Researcher: The target is a bacterial dockerin domain-containing protein.

Target sequence: MFVVNGNTGAGDRLDILEIALTTTVSGTVTLGDFVGDVTAVPVVLEVRNPGEPTPIETYVVRLNSTGGYEFTTSLQGTYDIAAKASHWLRQIIPNVTLAGAPVNLNFTLINGDVNGDNEVSLGDFAALVAAFGTAPGDGGWNPNADLDGDEEVGLSDFGILVRSFGLQGDE

Starting binder sequence: DEERKRIRRNFREIFKGLKGISKKDLELMAELLEKKYKKMVKEGSDENKIFQIKTFTEVVKLTAEGKYEEAKKLIESV

Modelled complex:
């Protein structure tokens, strides 16, 4: 039970107790098919009302070296939690209860979304073809085409893309 | 040598994924690759990279035609 507004004679700490209730959400984000520096890949976490695509809160997190993340929220209720990173497809974990107790959520993101449209399709293939044979500093270099993060756009990136071809991220 | 082994390994992984792709999409992929090949030749790109893109084009074309054993032979001849 929570109480609000502490300007009474007996329950003066009431508003502060309600407002102070927060939930820590933590876990891992596994960046699929990636051998680069995971700490350098920002991950966007969204808290959404169930079934709705517009976020009510957005957190941009930095992963630790094992893919670990955390954020805190004062939202209370049941929500969908989405995670998206650059050239990975969005994953949504639905119906997450935020009620003060710690929450552990682990994401595994699928690689291949070169152009960021949340599907792996011919547009992504074309972008990968355009960047083929480049490394950082070259004309035509596209960091989002370096899917495995080895700082070269080559055959290994095509392998990742064709394996994921036709997949669509969560909306 | 080690570079050729790496190229063959990458093509084997690519081929596994290509088999799940429709003939029409494979044909469009082959068109994109062939255009890239021609551009790289015209610009005088690295010979090893040109070889890789030409081989990739051929693997995709063979896969689109359902000629899987020929595609495998091509990959193993790298």
């Amino acid at each position: 039970m929570f109480v609000v507004n502490g300007n009474t004679g007996a329950g003066d700490r009431l508003d502060i107790l309600e407002i102070a209730l927060t939930t820590t959400v933590s876990g891992t984000v596994t960046l699929g098919d990636f051998v680069g520096d995971v700490t350098a890949v920002p991950v966007v976490l969204e808290v959404r009302n169930p079934g709705e695509p517009t976020p009510i809160e957005t957190y941009v997190v930095r992963l630790n070296s094992t893919g670990g993340y955390e954020f805190t929220t004062s939202l209370q209720g049941t929500y969908d939690i989405a995670a998206k990173a650059s050239h990975w497809l969005r994953q949504i974990i639905p119906n997450v209860t935020l009620a003060g107790a710690p929450v552990n959520l682990n994401f595994t993101l699928i690689n291949g979304d070169v152009n960021g449209d949340n599907e792996v399709s011919l547009g992504d293939f074309a972008a990968l073809v355009a960047a083929f044979g480049t490394a950082p500093g070259d004309g035509g270099w596209n960091p989002n085409a370096d899917l495995d993060g080895d700082e070269e756009v080559g055959l290994s990136d095509f392998g990742i893309l064709v394996r994921s071809f036709g997949l669509q991220g969560d909306e | 040598d080690e570079e050729r082994k790496r190229i063959r390994r990458n093509f084997r992984e690519i081929f596994k994924g290509l088999k799940g792709i429709s003939k029409k999409d494979l044909e469009l992929m082959a068109e994109l690759l062939e255009k890239k090949y021609k551009k790289m030749v015209k610009e005088g790109s690295d010979e090893n990279k040109i070889f890789q893109i030409k081989t990739f084009t051929e693997v995709v074309k063979l896969t689109a035609e359902g000629k899987y054993e020929e595609a495998k032979k091509l990959i193993e001849s790298v």

Modeller: All structures and binding effects here are computed predictions, not experimental findings.

Researcher: The first trial is p.Gly17His, in the binder's first helix. How does it fare?

Modeller: It ranks worse than the parent sequence, meaning the best design so far. Glycine only grazes target Val162 and Arg163, whereas histidine rests against both, but binder Asn10 loses its contact with target Ser156. The added bulk may shift the helix.

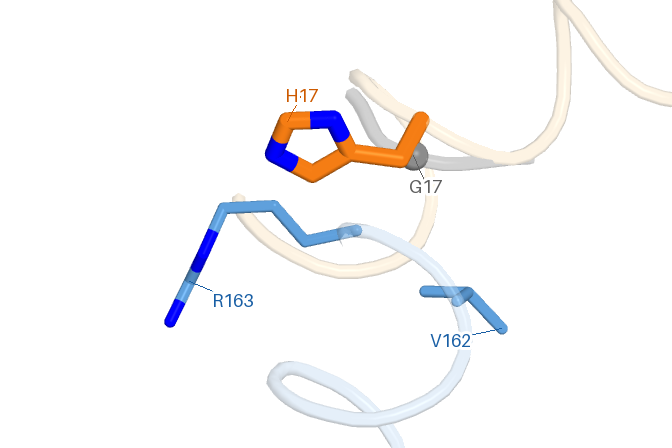
The p.Gly17His edit, with the old residue in gray, the new one in orange, and target Val162 and Arg163 in blue. These views use one predicted model apiece and draw its polar contacts as dashes; a bond that most other predictions lack is treated as absent in the text.

Researcher: What about p.Ile53Asn, in the third helix?

Modeller: It underperforms badly in silico. Isoleucine lies against target Phe132, and a polar amide probably suits that aromatic ring poorly. The variant cannot be placed reliably on the target, so its contacts are unknown.

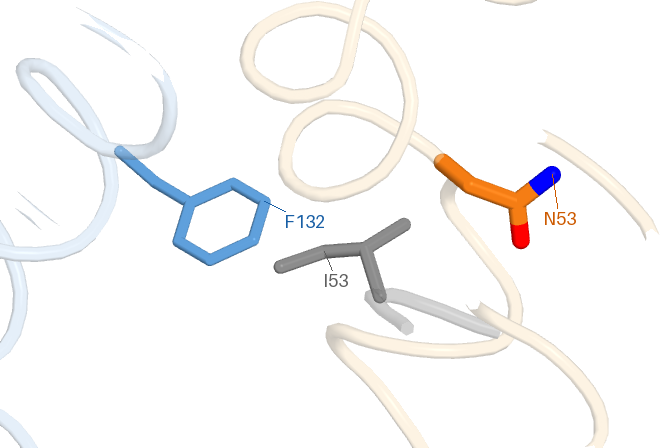
The p.Ile53Asn variant laid onto the parent sequence's pose, beside target Phe132.

Researcher: And p.Phe11Tyr, in the first helix?

Modeller: That is expected to be a much weaker binder. Both rings contact target Leu155, so the contacts leave the drop unexplained. The added hydroxyl may be costly in nonpolar surroundings.

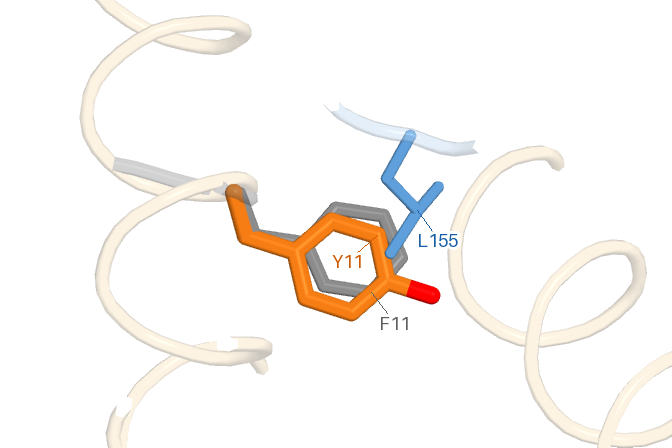
The p.Phe11Tyr edit beside target Leu155.

Researcher: How does p.Leu28Ala do, in the second helix?

Modeller: It outperforms the parent sequence in silico and is carried forward. Alanine touches target Leu122 just as leucine does, suggesting that a methyl group is enough here, though that alone does not explain the gain.

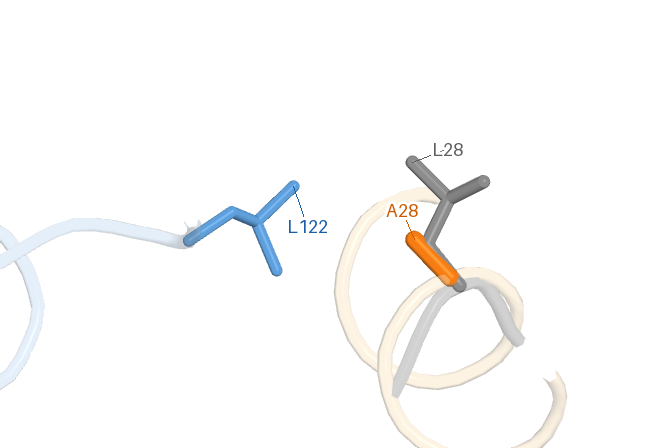
The p.Leu28Ala edit beside target Leu122.

Researcher: What happens with its neighbour, p.Met29Ile?

Modeller: It ranks far worse. Methionine reaches target Leu122, Phe125 and Phe165, while the variant has no dependable predicted placement. Isoleucine is also hydrophobic, but it is shorter and branches near the backbone, so it may fit poorly where a flexible chain fits well.

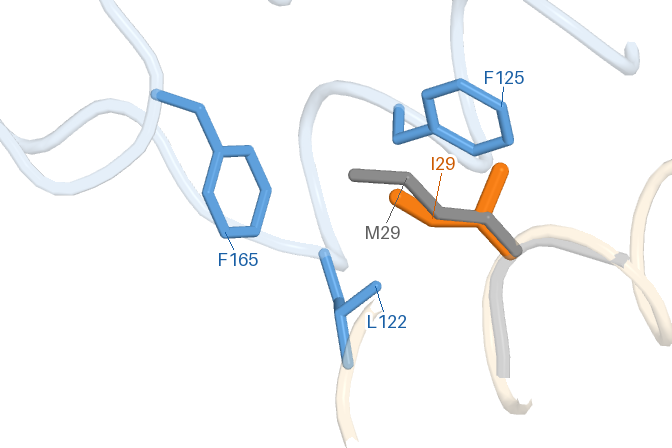
The p.Met29Ile variant laid onto the parent sequence's pose, with target Leu122, Phe125 and Phe165.

Researcher: What does p.Ile53Val do?

Modeller: The prediction is a much weaker binder. Valine keeps isoleucine's contact with target Phe132, so no lost partner accounts for this. Being one carbon smaller, it may fill the space less snugly.

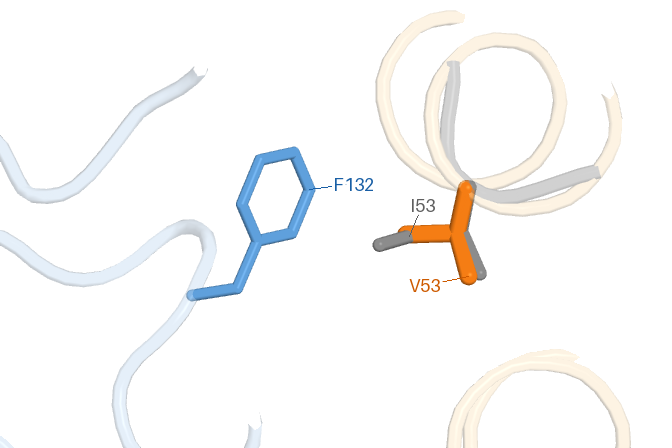
The p.Ile53Val edit beside target Phe132.

Researcher: And p.Phe56Ile, a turn further along the third helix?

Modeller: It underperforms in silico. Phenylalanine meets target Phe125 and Phe158; isoleucine keeps Phe158 but trades Phe125 for Leu155. Binder Ile7 and Leu33 pick up target Leu155 and Phe158 respectively, while binder Gln52 loses target Phe132. The new contacts apparently cannot replace the packing between aromatic rings.

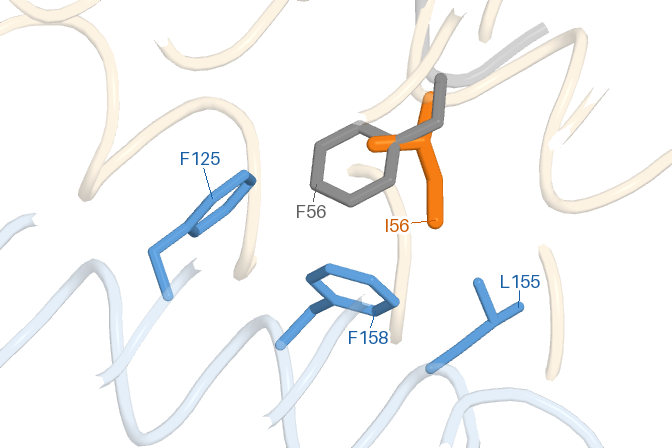
The p.Phe56Ile edit with target Phe125, Leu155 and Phe158.

Researcher: How does p.Met29Gly compare?

Modeller: It ranks far below the parent sequence. Of methionine's target partners, glycine only brushes Leu122 and Phe125 and misses Phe165, although binder Leu32 now reaches target Leu122. Removing the side chain probably leaves a hollow, and glycine may also loosen the helix.

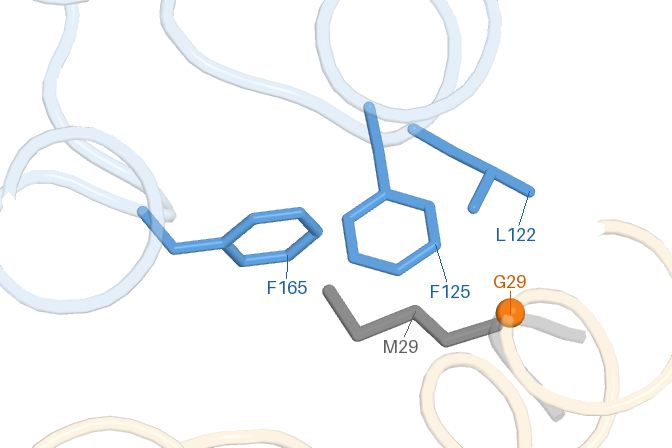
The p.Met29Gly edit with target Leu122, Phe125 and Phe165.

Researcher: What comes of p.Phe11Leu?

Modeller: This is expected to be a stronger binder, and the edit joins p.Leu28Ala in the parent sequence. Leucine retains the contact with target Leu155, which binder Phe56 now reaches too. A smaller, still nonpolar side chain may let these residues settle closer together.

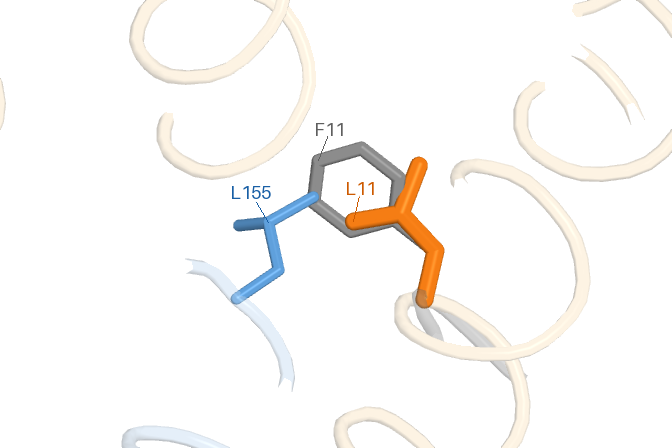
The p.Phe11Leu edit beside target Leu155.

Researcher: What about p.Lys36Ala, in the second helix?

Modeller: It ranks worse. Lysine lies along target Val129 and hydrogen-bonds to the backbone of target Ala130. Alanine hardly reaches Val129 and cannot make that bond, so lysine's length and polar tip may both be useful.

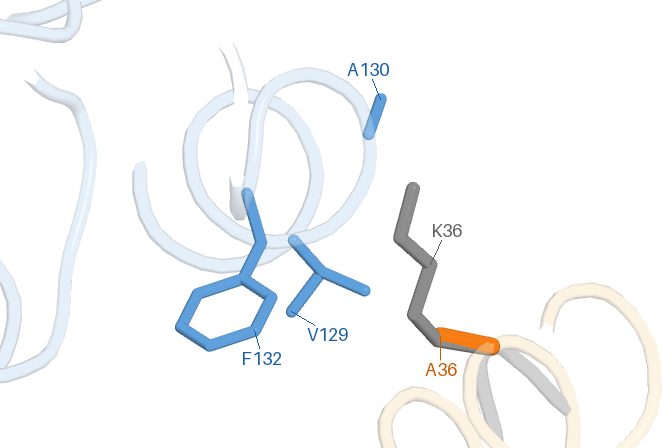
The p.Lys36Ala edit with target Val129, Ala130 and Phe132.

Researcher: And p.Gln52Asn, in the third helix?

Modeller: It underperforms by a wide margin in silico. Both amides contact target Leu155, so the contacts offer no clear reason. Asparagine's shorter reach or lower preference for helices could contribute.

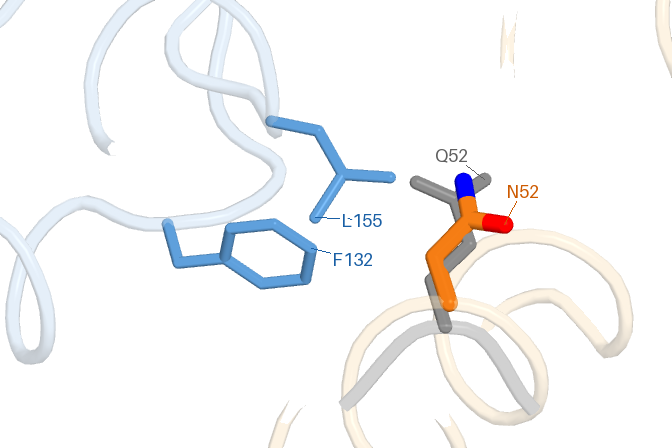
The p.Gln52Asn edit with target Phe132 and Leu155.

Researcher: How does the trial of p.Leu11Asn turn out?

Modeller: A much weaker binder is predicted. Unlike leucine, asparagine makes no lasting contact with the target. Binder Asn10 also loses target Leu155, and binder Ile14 exchanges target Phe158 for Gly159, while binder Leu33 and Ile53 gain target Phe158. Together with the tyrosine result, this suggests that position 11 needs to be nonpolar.

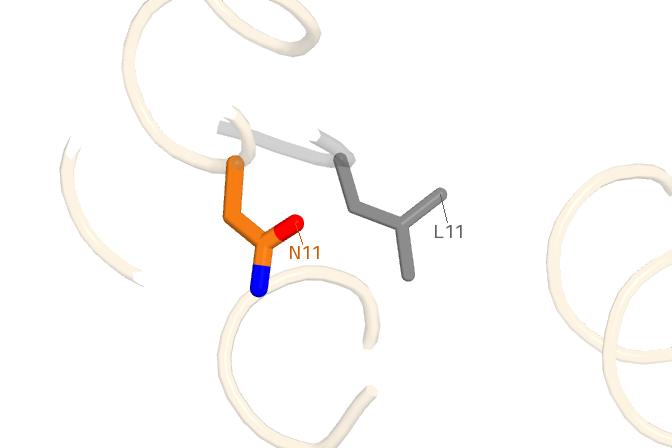
The p.Leu11Asn edit, with the old binder laid onto the new pose and no target residue close enough to draw.

Researcher: What does p.Leu32Gln do, in the second helix?

Modeller: It ranks worse. Glutamine keeps leucine's contacts with target Phe125 and Ala126 and adds a hydrogen bond to the Ala126 backbone. That bond may not repay the cost of drawing an amide out of water and onto a hydrophobic surface.

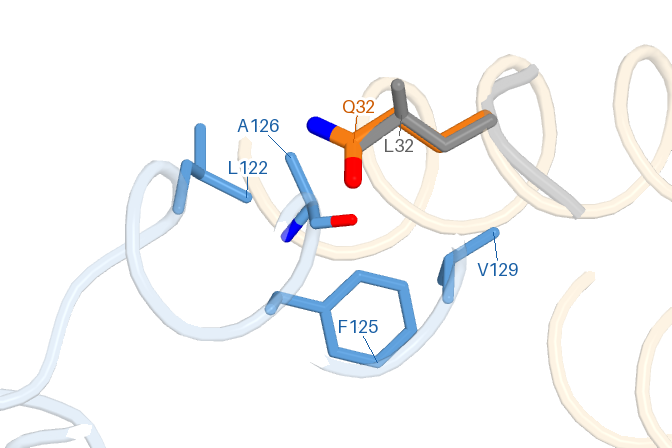
The p.Leu32Gln edit with target Leu122, Phe125, Ala126 and Val129.

Researcher: And p.Ile53Phe?

Modeller: In silico, it underperforms heavily. The ring keeps isoleucine's contact with target Phe132 and also reaches target Phe158, but may crowd the site. Since asparagine and valine also fare poorly, this position seems to select for shape as well as hydrophobicity.

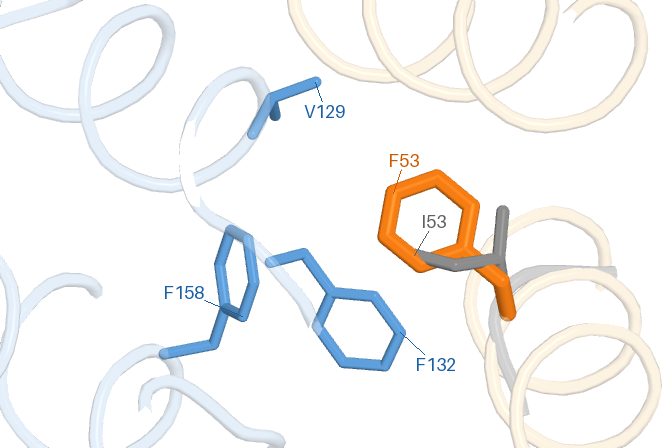
The p.Ile53Phe edit with target Val129, Phe132 and Phe158.

Researcher: How about p.Lys16Glu, in the first helix?

Modeller: It ranks better and becomes part of the parent sequence. Neither residue touches the target consistently, so direct contacts do not explain it. Swapping a positive charge for a negative one might benefit the binder's own lysine- and arginine-rich helix.

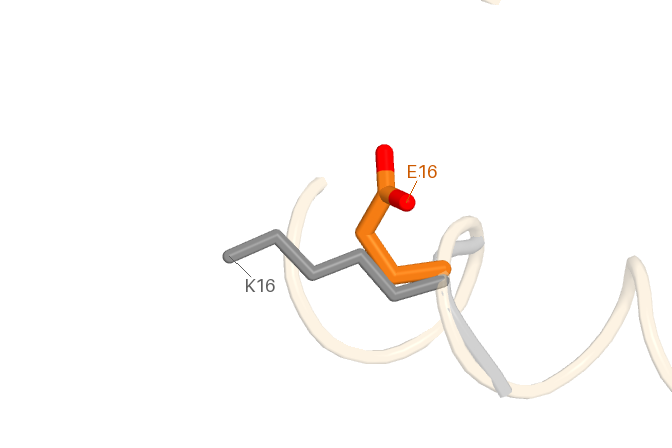
The p.Lys16Glu edit, with no target residue near enough to draw.

Researcher: What happens with p.Leu18Met, in the same helix?

Modeller: The ranking is essentially unchanged, so leucine stays. Both side chains sit against target Val162, which seems to accept either nonpolar shape.

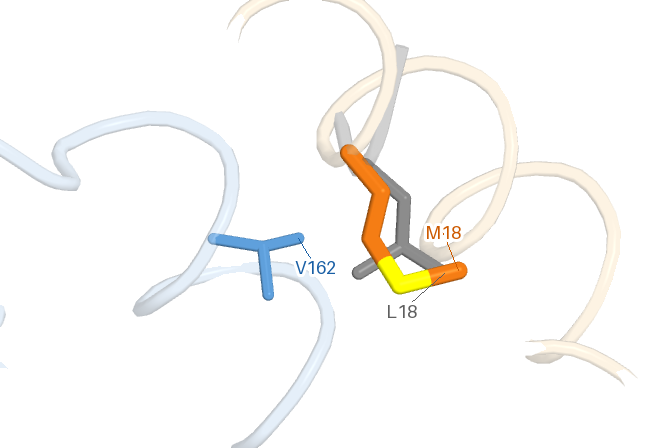
The p.Leu18Met edit beside target Val162.

Researcher: And p.Ala28Gln?

Modeller: It ranks about level with the parent sequence, which keeps alanine. Both residues contact target Leu122. Because a longer, polar side chain is tolerated, small size alone is unlikely to explain alanine's advantage over leucine.

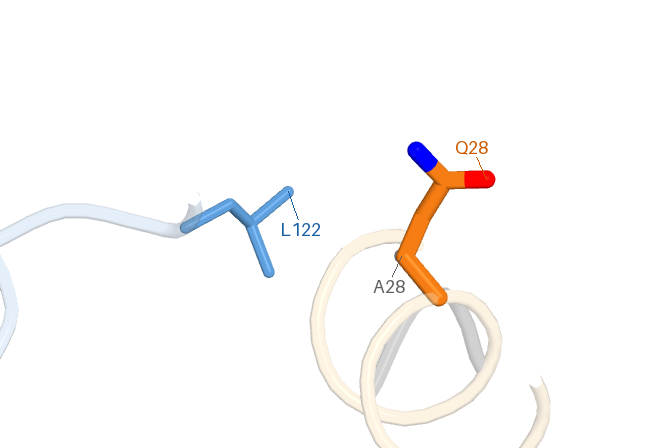
The p.Ala28Gln edit beside target Leu122.

Researcher: How does p.Met29Ala fare?

Modeller: It is expected to bind far more weakly. Alanine retains target Phe125 but loses target Leu122 and Phe165. As alanine suits helices well, the likelier cause is the loss of methionine's reach and fit, which is consistent with the glycine and isoleucine results.

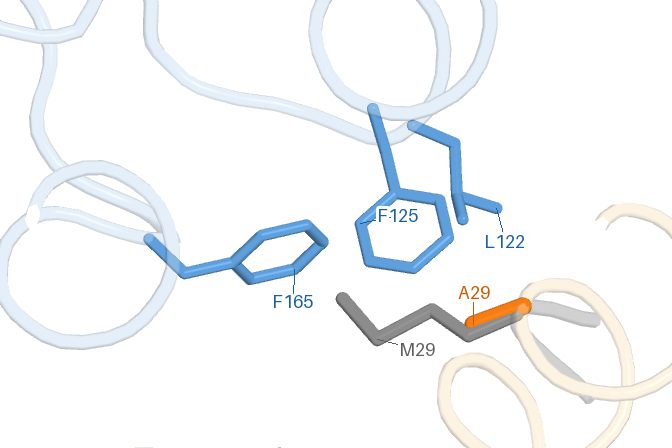
The p.Met29Ala edit with target Leu122, Phe125 and Phe165.

Researcher: Which design is best overall?

Modeller: The one carrying p.Phe11Leu + p.Lys16Glu + p.Leu28Ala. It ranks far better than the starting binder, and its interface is predicted with confidence.

Final binder sequence: DEERKRIRRNLREIFEGLKGISKKDLEAMAELLEKKYKKMVKEGSDENKIFQIKTFTEVVKLTAEGKYEEAKKLIESV

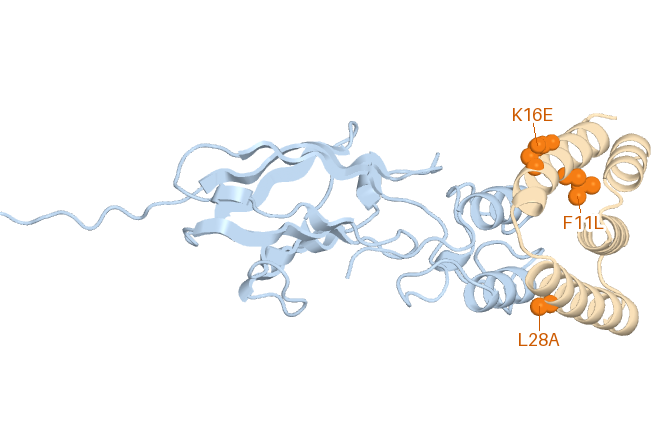
The whole final complex, with the target in pale blue, the binder in pale orange, and the side chains that differ from the start as orange spheres.

Researcher: So what does this target want from a binder?

Modeller: The predictions favor closely fitted nonpolar side chains over the target's hydrophobic surface, especially its Phe125, Phe132, Leu155, Phe158 and Phe165. On the binder, that means a long, flexible methionine at 29, isoleucine's particular shape at 53, an aromatic ring at 56, and leucines at 11 and 32. They also favor binder Gln52 beside target Leu155, and binder Lys36 reaching the backbone of target Ala130. There is more freedom at binder position 18, which takes leucine or methionine, and at 28, which takes alanine or glutamine. Away from the interface, glutamate is preferred to lysine at 16.

The predictions argue against shortening binder residues 29, 36, 52 or 53, putting polar groups at 11, 32 or 53, and adding a bulky ring at 17 or 53. An extra contact or hydrogen bond is not enough to justify an edit, since several variants gain one and still rank worse.